# Nanobody mutations at the surface of a secondary thiamine-phosphate synthase enzyme

The target was a bacterial secondary thiamine-phosphate synthase enzyme.

Target sequence: MNVFDAVMRTSTITLKVRSQTSPEFIDITDKIEECIESSGVLNGIVVVFSRHTTAAIVIQENEPLLLDDFTNLLNNIASSDANYGHNDFDVRTVHMHENECPNGHSHCQHLTLGSSESIPVIDGKMPLGKWQRVFMVELDGEKAQQVGYREVVVQLLGQA

Starting nanobody, numbered sequentially like the target: EVQLVESGGGVVQPGGSLRLSCAASGFPFKLFDMYWYRQAAGIERELIASISSRGSTYYVDSVKGRFTISRDNSENTMYLQMNSLRAEDTGLYYCASAFVVDIDVRNPPPDYWGQGTLVTVSS

Predicted starting complex, target first:
């Protein structure tokens, strides 16, 4: 069959992710694999997208000491103890809510990590390297406790 | 279109039994965690039982030991066997579902809801 004659499919499932701390690296790889298997897509792309400006998507090694190193790196880049204009509730007027929490560090950390990953799907699988895992990174534990979960969209587009 | 359709509600005497069913369609049922919620008159809807995609179950204390949640992935159906029913079990019973990483103590709001089936426990 010519690739230009193949029927394209889409599949979209929203994953709800609960966190307990921040920063927290939550391995969602197996759930993404479940979405791929359910979709029937054999060759295409999976997009993993956080709907939150304080929860990120990254691919890294799931090694506990390395995750501690990542936590230290994020604190060095944008410390929770630093001053942020976003936390100045006497001055800020845009997108203010009654129960605002000081989370300027969470937004700055998110900016360095990003909201999404796009991963090839080949023969019904992500071609992840031996140590690659897909994480949602919780950067704002107080916000997560307020809403109880984060939403991660897993969308596939490809051929069966 | 996603549908969750409850059935099996009715009137039963105290101490009696009922079995509720929830037929699901329009989503990959075997991947989703499934929930039973209950709403009594004048009270907010409350979670009473859940069953994960892998079969792990949770029950609130008020129903533990009397109610059994189960699922049949081949029929896309969830069940609630209710035994030793009491007057306080009276209410509208809702089927619900969500795709989640973990089925822990603070359940996320479900993605999909049924219309509910009425259970009345009266003498």
């Amino acid at each position: 069959m010519n690739v230009f004659d193949a029927v394209m499919r889409t599949s979209t499932i929203t994953l709800k992710v609960r966190s307990q701390t921040s920063p927290e690296f939550i391995d969602i790889t197996d759930k993404i694999e479940e979405c791929i298997e359910s979709s029937g897509v054999l060759n295409g792309i999976v997009v993993v997208f956080s709907r939150h400006t304080t929860a990120a998507i990254v691919i890294q090694e799931n090694e506990p000491l390395l995750l501690d190193d990542f936590t230290n790196l994020l604190n060095n880049i944008a410390s929770s103890d630093a001053n942020y204009g976003h936390n100045d509730f006497d001055v800020r007027t845009v997108h203010m809510h009654e129960n605002e929490c000081p989370n300027g560090h969470s937004h700055c950390q998110h900016l360095t990590l990003g909201s999404s990953e796009s991963i090839p799907v080949i023969d019904g699988k992500m071609p992840l390297g031996k140590w690659q895992r897909v994480f949602m990174v919780e950067l704002d534990g107080e916000k997560a406790q307020q809403v109880g979960y984060r939403e991660v969209v897993v969308q596939l587009l490809g051929q069966a | 279109e996603v549908q969750l359709v409850e059935s099996g509600g009715g009137v039963v005497q105290p101490g009696g039994s009922l079995r509720l069913s929830c037929a699901a369609s329009g989503f990959p049922f075997k991947l989703f965690d499934m929930y039973w919620y209950r709403q009594a008159a004048g009270i907010e809807r409350e979670l009473i039982a859940s069953i994960s995609s892998r079969g792990s179950t949770y029950y609130v204390d008020s129903v533990k030991g009397r109610f059994t949640i189960s699922r049949d992935n081949s029929e896309n159906t969830m069940y609630l066997q209710m035994n030793s029913l009491r007057a306080e079990d009276t209410g509208l019973y809702y089927c619900a579902s969500a795709f989640v990483v973990d089925i822990d103590v603070r359940n996320p709001p479900p993605d999909y809801w049924g219309q509910g089936t009425l259970v009345t426990v009266s003498s």

All structures and binding outcomes here were computed by a structure prediction model, and none was measured in an assay.

## Lys30 to Arg and Ile103 to Phe

As a result of mutating the binder's Lys30 to Arg and Ile103 to Phe, predicted affinity rose sharply. Unlike the starting nanobody, this design could be placed reliably on the target, and it became the parent sequence. Its contacts did not explain the gain: Arg30, in CDR1, only grazed target Glu37 and Ser38, while Phe103, in CDR3, had no consistent partner.

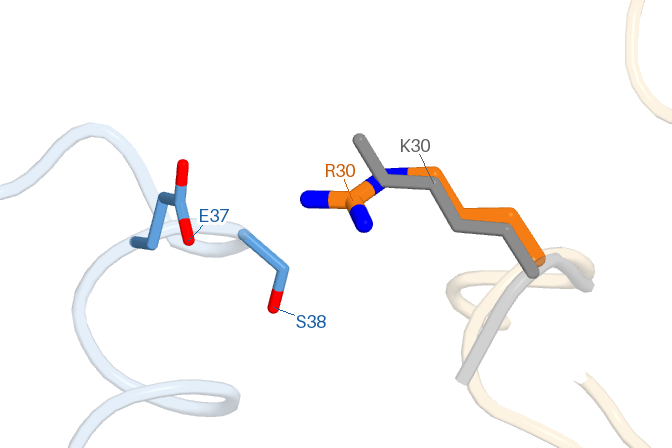
Lys30 to Arg beside target Glu37 and Ser38, with the old side chain gray, the new one orange and target residues blue. Throughout, dashed lines are the polar contacts of just the one model drawn; only those that persist from model to model count as bonds in the text.

## Pro110 to Ile

The binder with Pro110 to Ile, in CDR3, was a stronger predicted hit than the parent sequence and replaced it. Proline had only brushed target Lys16, whereas isoleucine hydrogen-bonded to it through the backbone. Binder Val101 and Asp102 gained backbone bonds to target Arg18, which lost its salt bridge to binder Asp104. Removing the proline ring may have let the loop settle along the target strand.

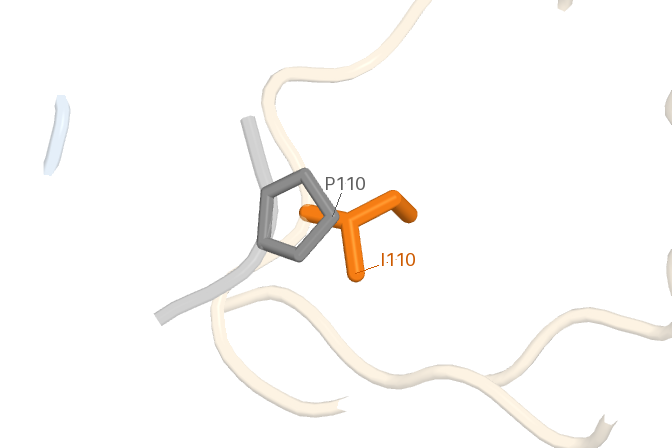
Pro110 to Ile in the binder.

## Arg30 to Gln, Asp102 to Glu and Asp111 to Tyr

With Arg30 to Gln, Asp102 to Glu and Asp111 to Tyr, the binder was predicted to rank far below the parent sequence. Gln30 eased away from target Ser38, and Glu102 lost the backbone bond to target Arg18. In CDR3, Tyr111 traded a salt bridge with target Lys16 for bonds to the backbone of Thr14 and Lys16. The lost charge pair was one plausible cost.

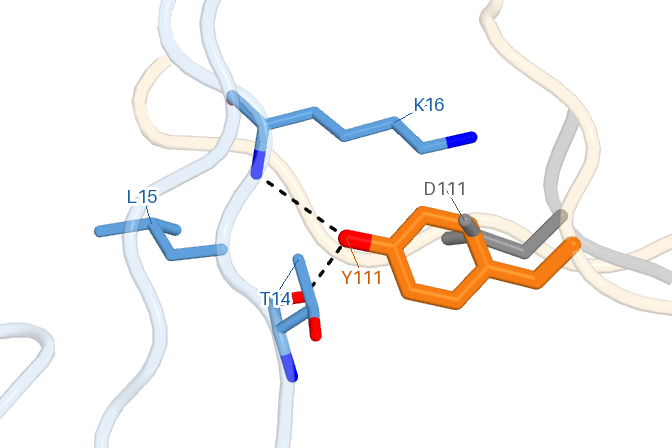
Asp111 to Tyr beside target Thr14, Leu15 and Lys16.

## Arg30 to Ser and Val100 to Pro

Mutating Arg30 to Ser and Val100 to Pro lowered computed affinity greatly and left no reliable binding geometry. In the parent sequence, Arg30 had rested against target Ser38, and the backbone of Val100, in CDR3, had bonded to target Lys31. Neither mutation could be blamed individually.

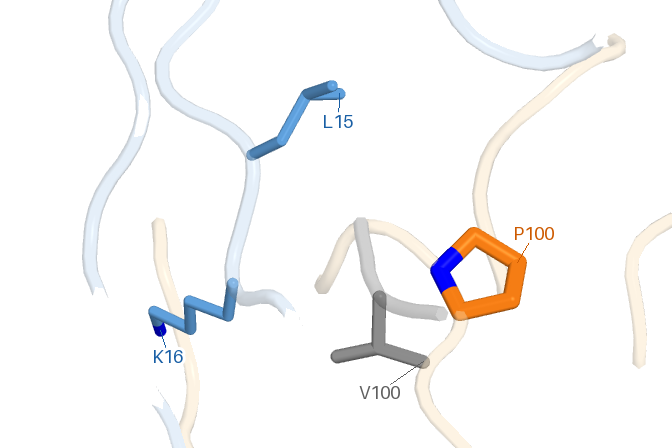
Val100 to Pro near target Leu15 and Lys16.

## Pro28 to Ser, Arg30 to Ser and Pro109 to Gly

The design carrying Pro28 to Ser, Arg30 to Ser and Pro109 to Gly was a much weaker predicted hit. Position 28 exchanged contact with target Ile13 for a hydrogen bond to target Ser38, which position 30 released. Pro109 had lain against target Lys16 and Tyr149, but glycine offered only a backbone bond to the lysine. Replacing both prolines may have cost nonpolar contact and loop rigidity.

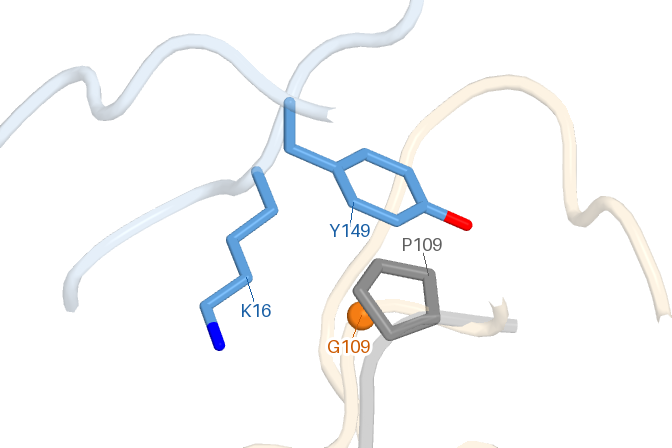
Pro109 to Gly with target Lys16 and Tyr149.

## Arg30 to Ser, Phe32 to Tyr and Val100 to Glu

With Arg30 to Ser, Phe32 to Tyr and Val100 to Glu, the binder fell far below the parent sequence in the predictions and could not be placed with confidence. The original residues had met target Ser38, Ile13 and Lys31, respectively. A hydroxyl near the isoleucine or a new charge in CDR3 might have been poorly accommodated.

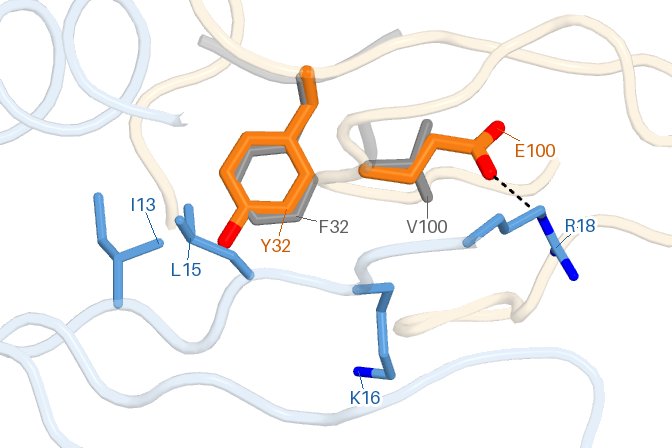
Val100 to Glu and Phe32 to Tyr with target Ile13, Leu15, Lys16 and Arg18.

## Leu31 to Asp, Val100 to Tyr and Pro109 to Met

As a result of Leu31 to Asp, Val100 to Tyr and Pro109 to Met, modelled affinity dropped steeply, and no dependable complex emerged. Leu31, in CDR1, had leaned on Glu34 and Ser38 of the target helix, where aspartate could suffer charge repulsion. The other mutations altered positions that had contacted target Lys31, Lys16 and Tyr149, and may have contributed.

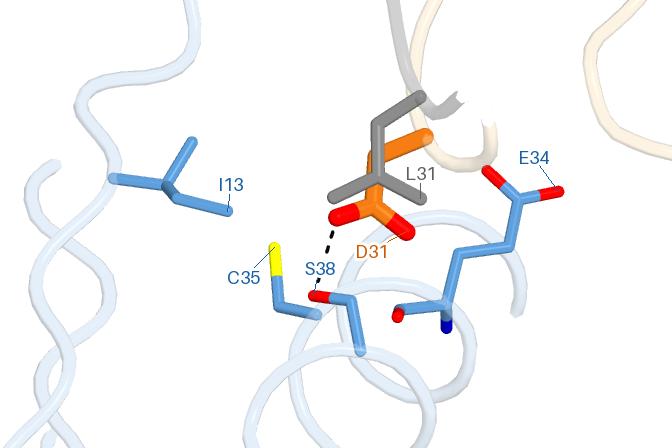
Leu31 to Asp among target Ile13, Glu34, Cys35 and Ser38.

## Val101 to Asp, Asp104 to Gln and Ile110 to Tyr

The binder with Val101 to Asp, Asp104 to Gln and Ile110 to Tyr was a far weaker computed hit, with no settled orientation. Val101 had nestled against target Leu15, Val17 and Lys31 while pairing with the backbone of Lys16 and Arg18. Burying a carboxylate there would probably be costly. Asp104 had only skimmed target Arg18, and Ile110 had offered target Lys16 a backbone bond.

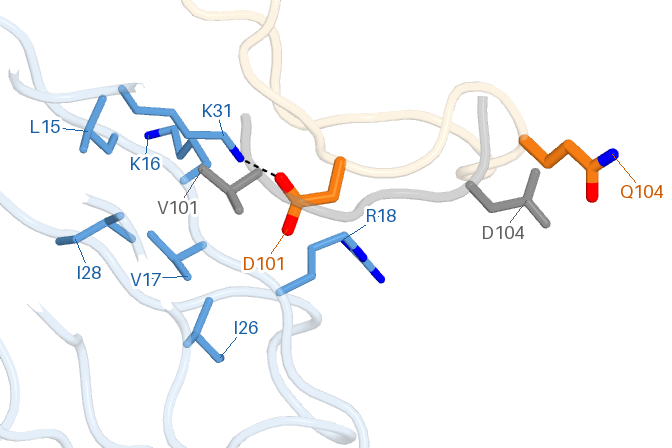
Val101 to Asp and Asp104 to Gln with target Leu15 through Arg18, Ile26, Ile28 and Lys31.

## Leu31 to Asp and Ile110 to Arg

With Leu31 to Asp and Ile110 to Arg, the design was expected to bind far less well than the parent sequence, and its placement was uncertain. Leu31 had touched target Glu34, and Ile110 had bonded to target Lys16, so either mutation could have brought like charges together.

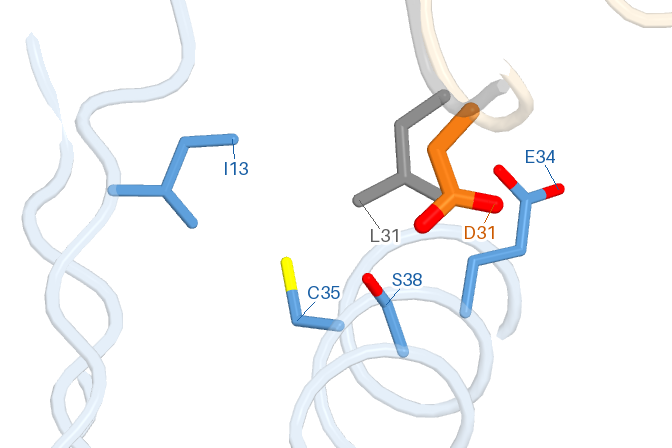
Leu31 to Asp, overlaid on the parent's pose, with target Ile13, Glu34, Cys35 and Ser38.

## Arg30 to Ser, Phe99 to Leu and Asp102 to Asn

Mutating Arg30 to Ser, Phe99 to Leu and Asp102 to Asn increased predicted affinity and gave a new parent sequence. In CDR3, Leu99 kept contact with target Ile13 and Leu15 but gave up Lys31 and Cys35. Binder Leu31 now reached target Ile13, Lys31 and Cys35, perhaps using room vacated by the aromatic ring. Asn102 bonded to the backbone of target Arg18 and added contact with Ile26. Ser30 made only glancing contact, but its presence suggested that serine alone had not doomed the earlier designs.

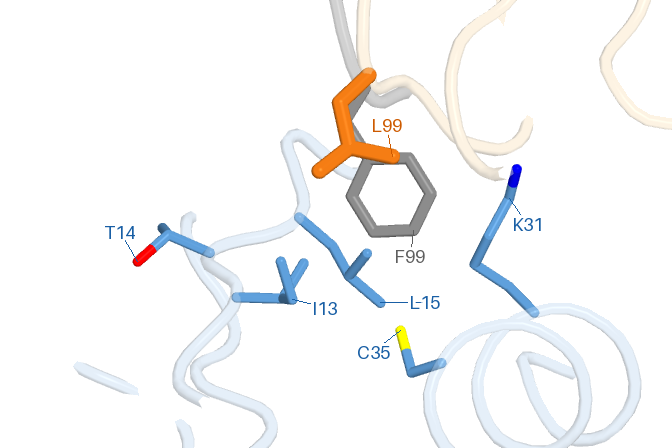
Phe99 to Leu with target Ile13, Thr14, Leu15, Lys31 and Cys35.

## Leu31 to Ile, Asn102 to Asp and Phe103 to Ile

The binder bearing Leu31 to Ile, Asn102 to Asp and Phe103 to Ile was a weaker predicted hit. Ile31 stayed on the helix but lost target Ile13 and Ser38. Asp102 formed a salt bridge with target Arg18 in place of the backbone bond and the Ile26 contact. Phe103 had spread across target Lys16, Arg18 and Tyr149, whereas isoleucine met only Gln20, suggesting that a broad ring suited this patch.

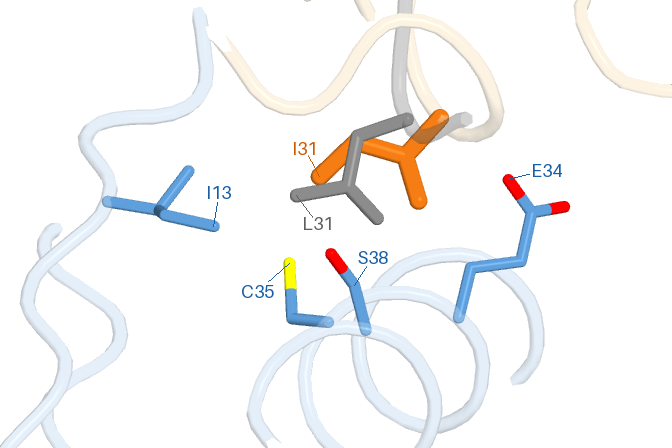
Leu31 to Ile beside target Ile13, Glu34, Cys35 and Ser38.

## Arg54 to Asn, Pro109 to Val and Ile110 to Trp

With Arg54 to Asn, Pro109 to Val and Ile110 to Trp, the binder was predicted to rank below the parent sequence. In CDR2, Asn54 lost the salt bridge to target Glu34, and neighboring Ser53 lost its hydrogen bonds to target Lys31 and Glu34. Val109 shifted from target Lys16 to Tyr149, while the Trp110 backbone bonded to that lysine. These contacts apparently did not offset the looser hold on the helix.

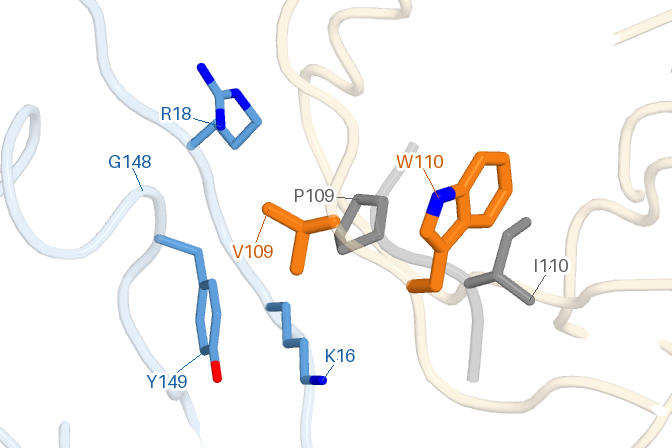
Pro109 to Val and Ile110 to Trp with target Lys16, Arg18, Gly148 and Tyr149.

## Ser30 to Glu and Val101 to Gln

As a result of Ser30 to Glu and Val101 to Gln, computed affinity fell sharply, leaving no well-defined complex. Glutamine may have been too long and polar for valine's site against target Leu15 and Val17. Glu30 might also have been repelled by target Glu34, which serine had grazed.

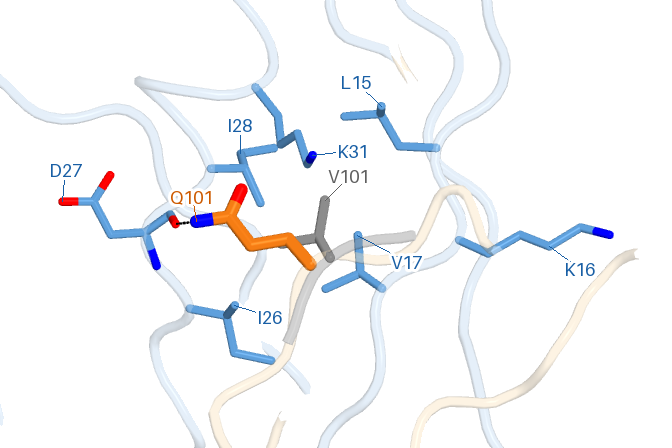
Val101 to Gln among target Leu15, Val17, Ile26, Ile28 and Lys31.

## Leu31 to Ile, Leu99 to Asn and Val100 to Pro

The design with Leu31 to Ile, Leu99 to Asn and Val100 to Pro was a weaker modelled hit. Asn99 left target Ile13, Leu15 and the Lys16 backbone to bond with Lys31, and binder Ile31 also lost target Ile13. Uncovering this nonpolar patch was a plausible penalty. Pro100 exchanged contact with target Lys16 for a backbone bond to Lys31, so proline there did not always prevent a defined complex.

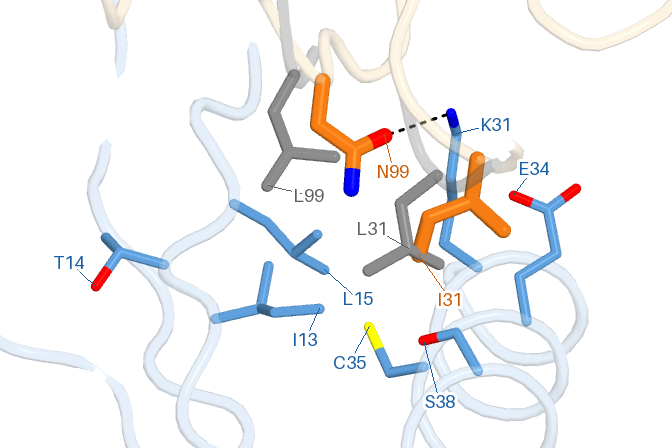
Leu31 to Ile and Leu99 to Asn with target Ile13, Leu15, Lys31, Glu34 and Cys35.

## Leu31 to Ile and Val100 to Gln

With Leu31 to Ile and Val100 to Gln, the binder was predicted to rank above the parent sequence, and both mutations were carried forward. Ile31 retained leucine's contacts except target Ser38. Gln100 touched target Lys16 more lightly than valine had, while binder Val101 gained target Ile28. Better seating of Val101 may have helped, although neither mutation was tested alone.

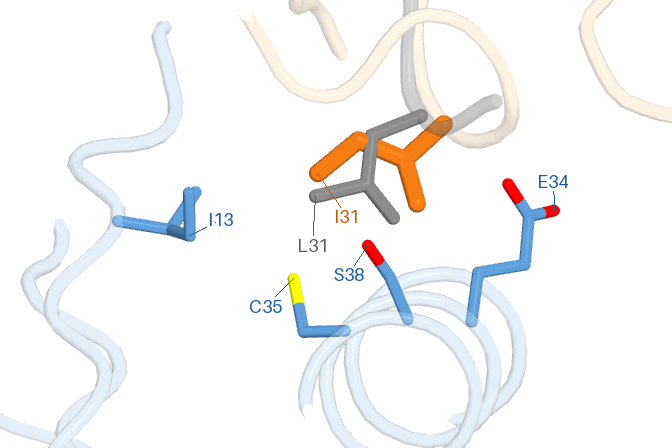
Leu31 to Ile with target Ile13, Glu34, Cys35 and Ser38.

## Leu99 to Trp and Asn102 to Trp

Mutating Leu99 to Trp and Asn102 to Trp cut predicted affinity severely, and no trustworthy placement remained. Leu99 had fitted against target Ile13, Leu15 and Lys31, and Asn102 against target Arg18 and Ile26. An indole was probably too bulky for one or both sites.

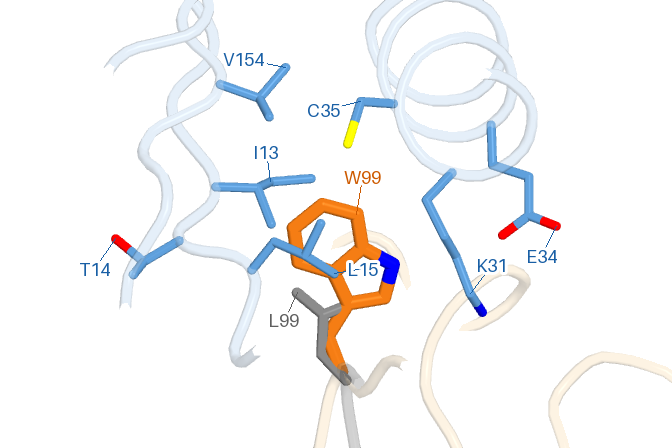
Leu99 to Trp among target Ile13, Leu15, Lys31, Cys35 and Val154.

## Asp33 to Tyr and Leu99 to Ile

The binder with Asp33 to Tyr and Leu99 to Ile was a far weaker predicted hit. Position 33, in CDR1, still only brushed target Lys31, and Ile99 kept leucine's partners. Binder Arg54 no longer lay against target Glu34, but the contacts did little to explain so large a decline.

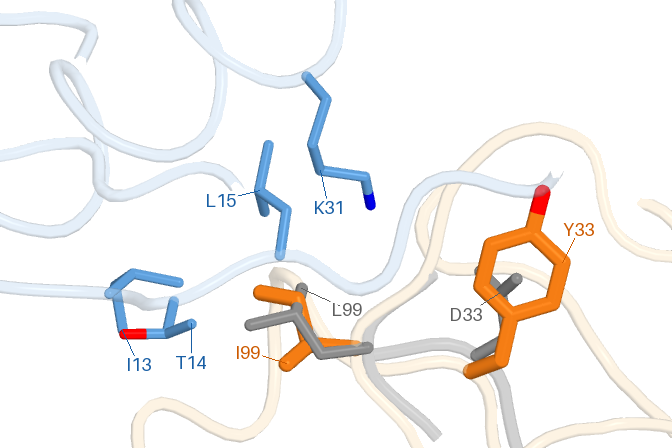
Leu99 to Ile and Asp33 to Tyr with target Ile13, Thr14, Leu15 and Lys31.

## Asn102 to Asp and Asp111 to Tyr

With Asn102 to Asp and Asp111 to Tyr, the design ranked far below the parent sequence in predicted binding. Asp102 largely withdrew from target Arg18 and Ile26, and contacts with the helix thinned. Tyr111 again replaced the salt bridge to target Lys16 with bonds to the target backbone. The charge pair probably mattered, although position 102 changed in both designs that removed it.

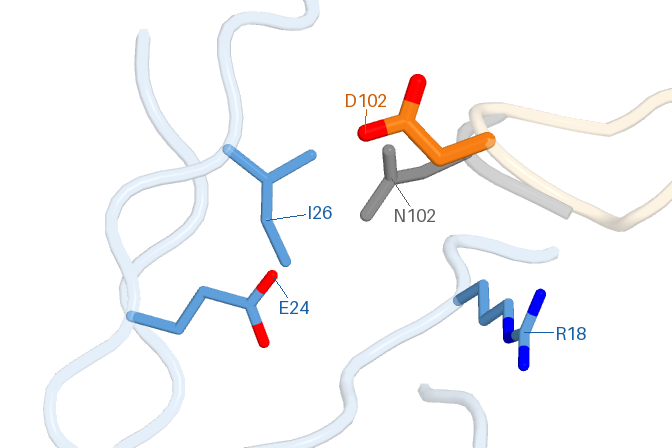
Asn102 to Asp near target Arg18, Glu24 and Ile26.

## What the target wanted from a binder

The best design came from adding Leu31 to Ile and Val100 to Gln, and it retained Ser30, Leu99, Asn102, Phe103 and Ile110 from earlier parents. It ranked far above the start in predicted binding, with a confidently modelled interface.

Final sequence: EVQLVESGGGVVQPGGSLRLSCAASGFPFSIFDMYWYRQAAGIERELIASISSRGSTYYVDSVKGRFTISRDNSENTMYLQMNSLRAEDTGLYYCASALQVNFDVRNPPIDYWGQGTLVTVSS

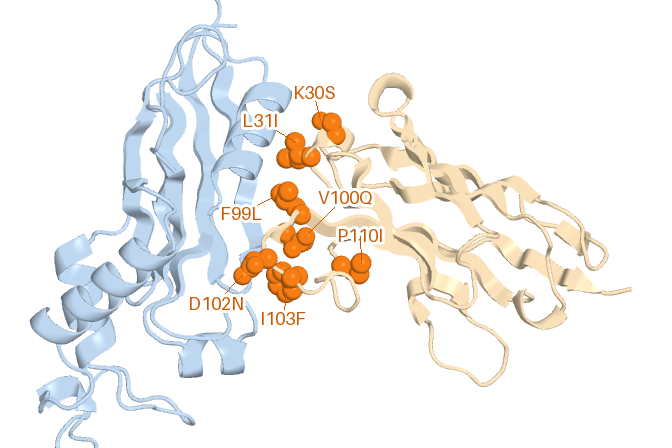
The final complex, with the target pale blue, the binder pale orange and side chains that differ from the start as orange spheres.

The predictions favored moderately sized aliphatic side chains between the target's strand and helix: binder Ile31 against target Ile13 and Cys35, Leu99 against target Ile13 and Leu15, and Val101 against target Val17 and Ile28, its backbone paired with the target's. Around this core they favored a neutral amide at binder position 102 for target Arg18, an aromatic ring at 103 and proline at 109. Binder Ser53 hydrogen-bonded to the helix, while Arg54 and Asp111 complemented the charges of target Glu34 and Lys16.

The predictions disfavored designs with aspartate at binder position 31, polar residues at 99 or 101, tryptophan at 99 and 102, Tyr33 paired with Ile99, or the loss of either of those salt bridges. Because these mutations came in combinations, each positional preference remained an inference.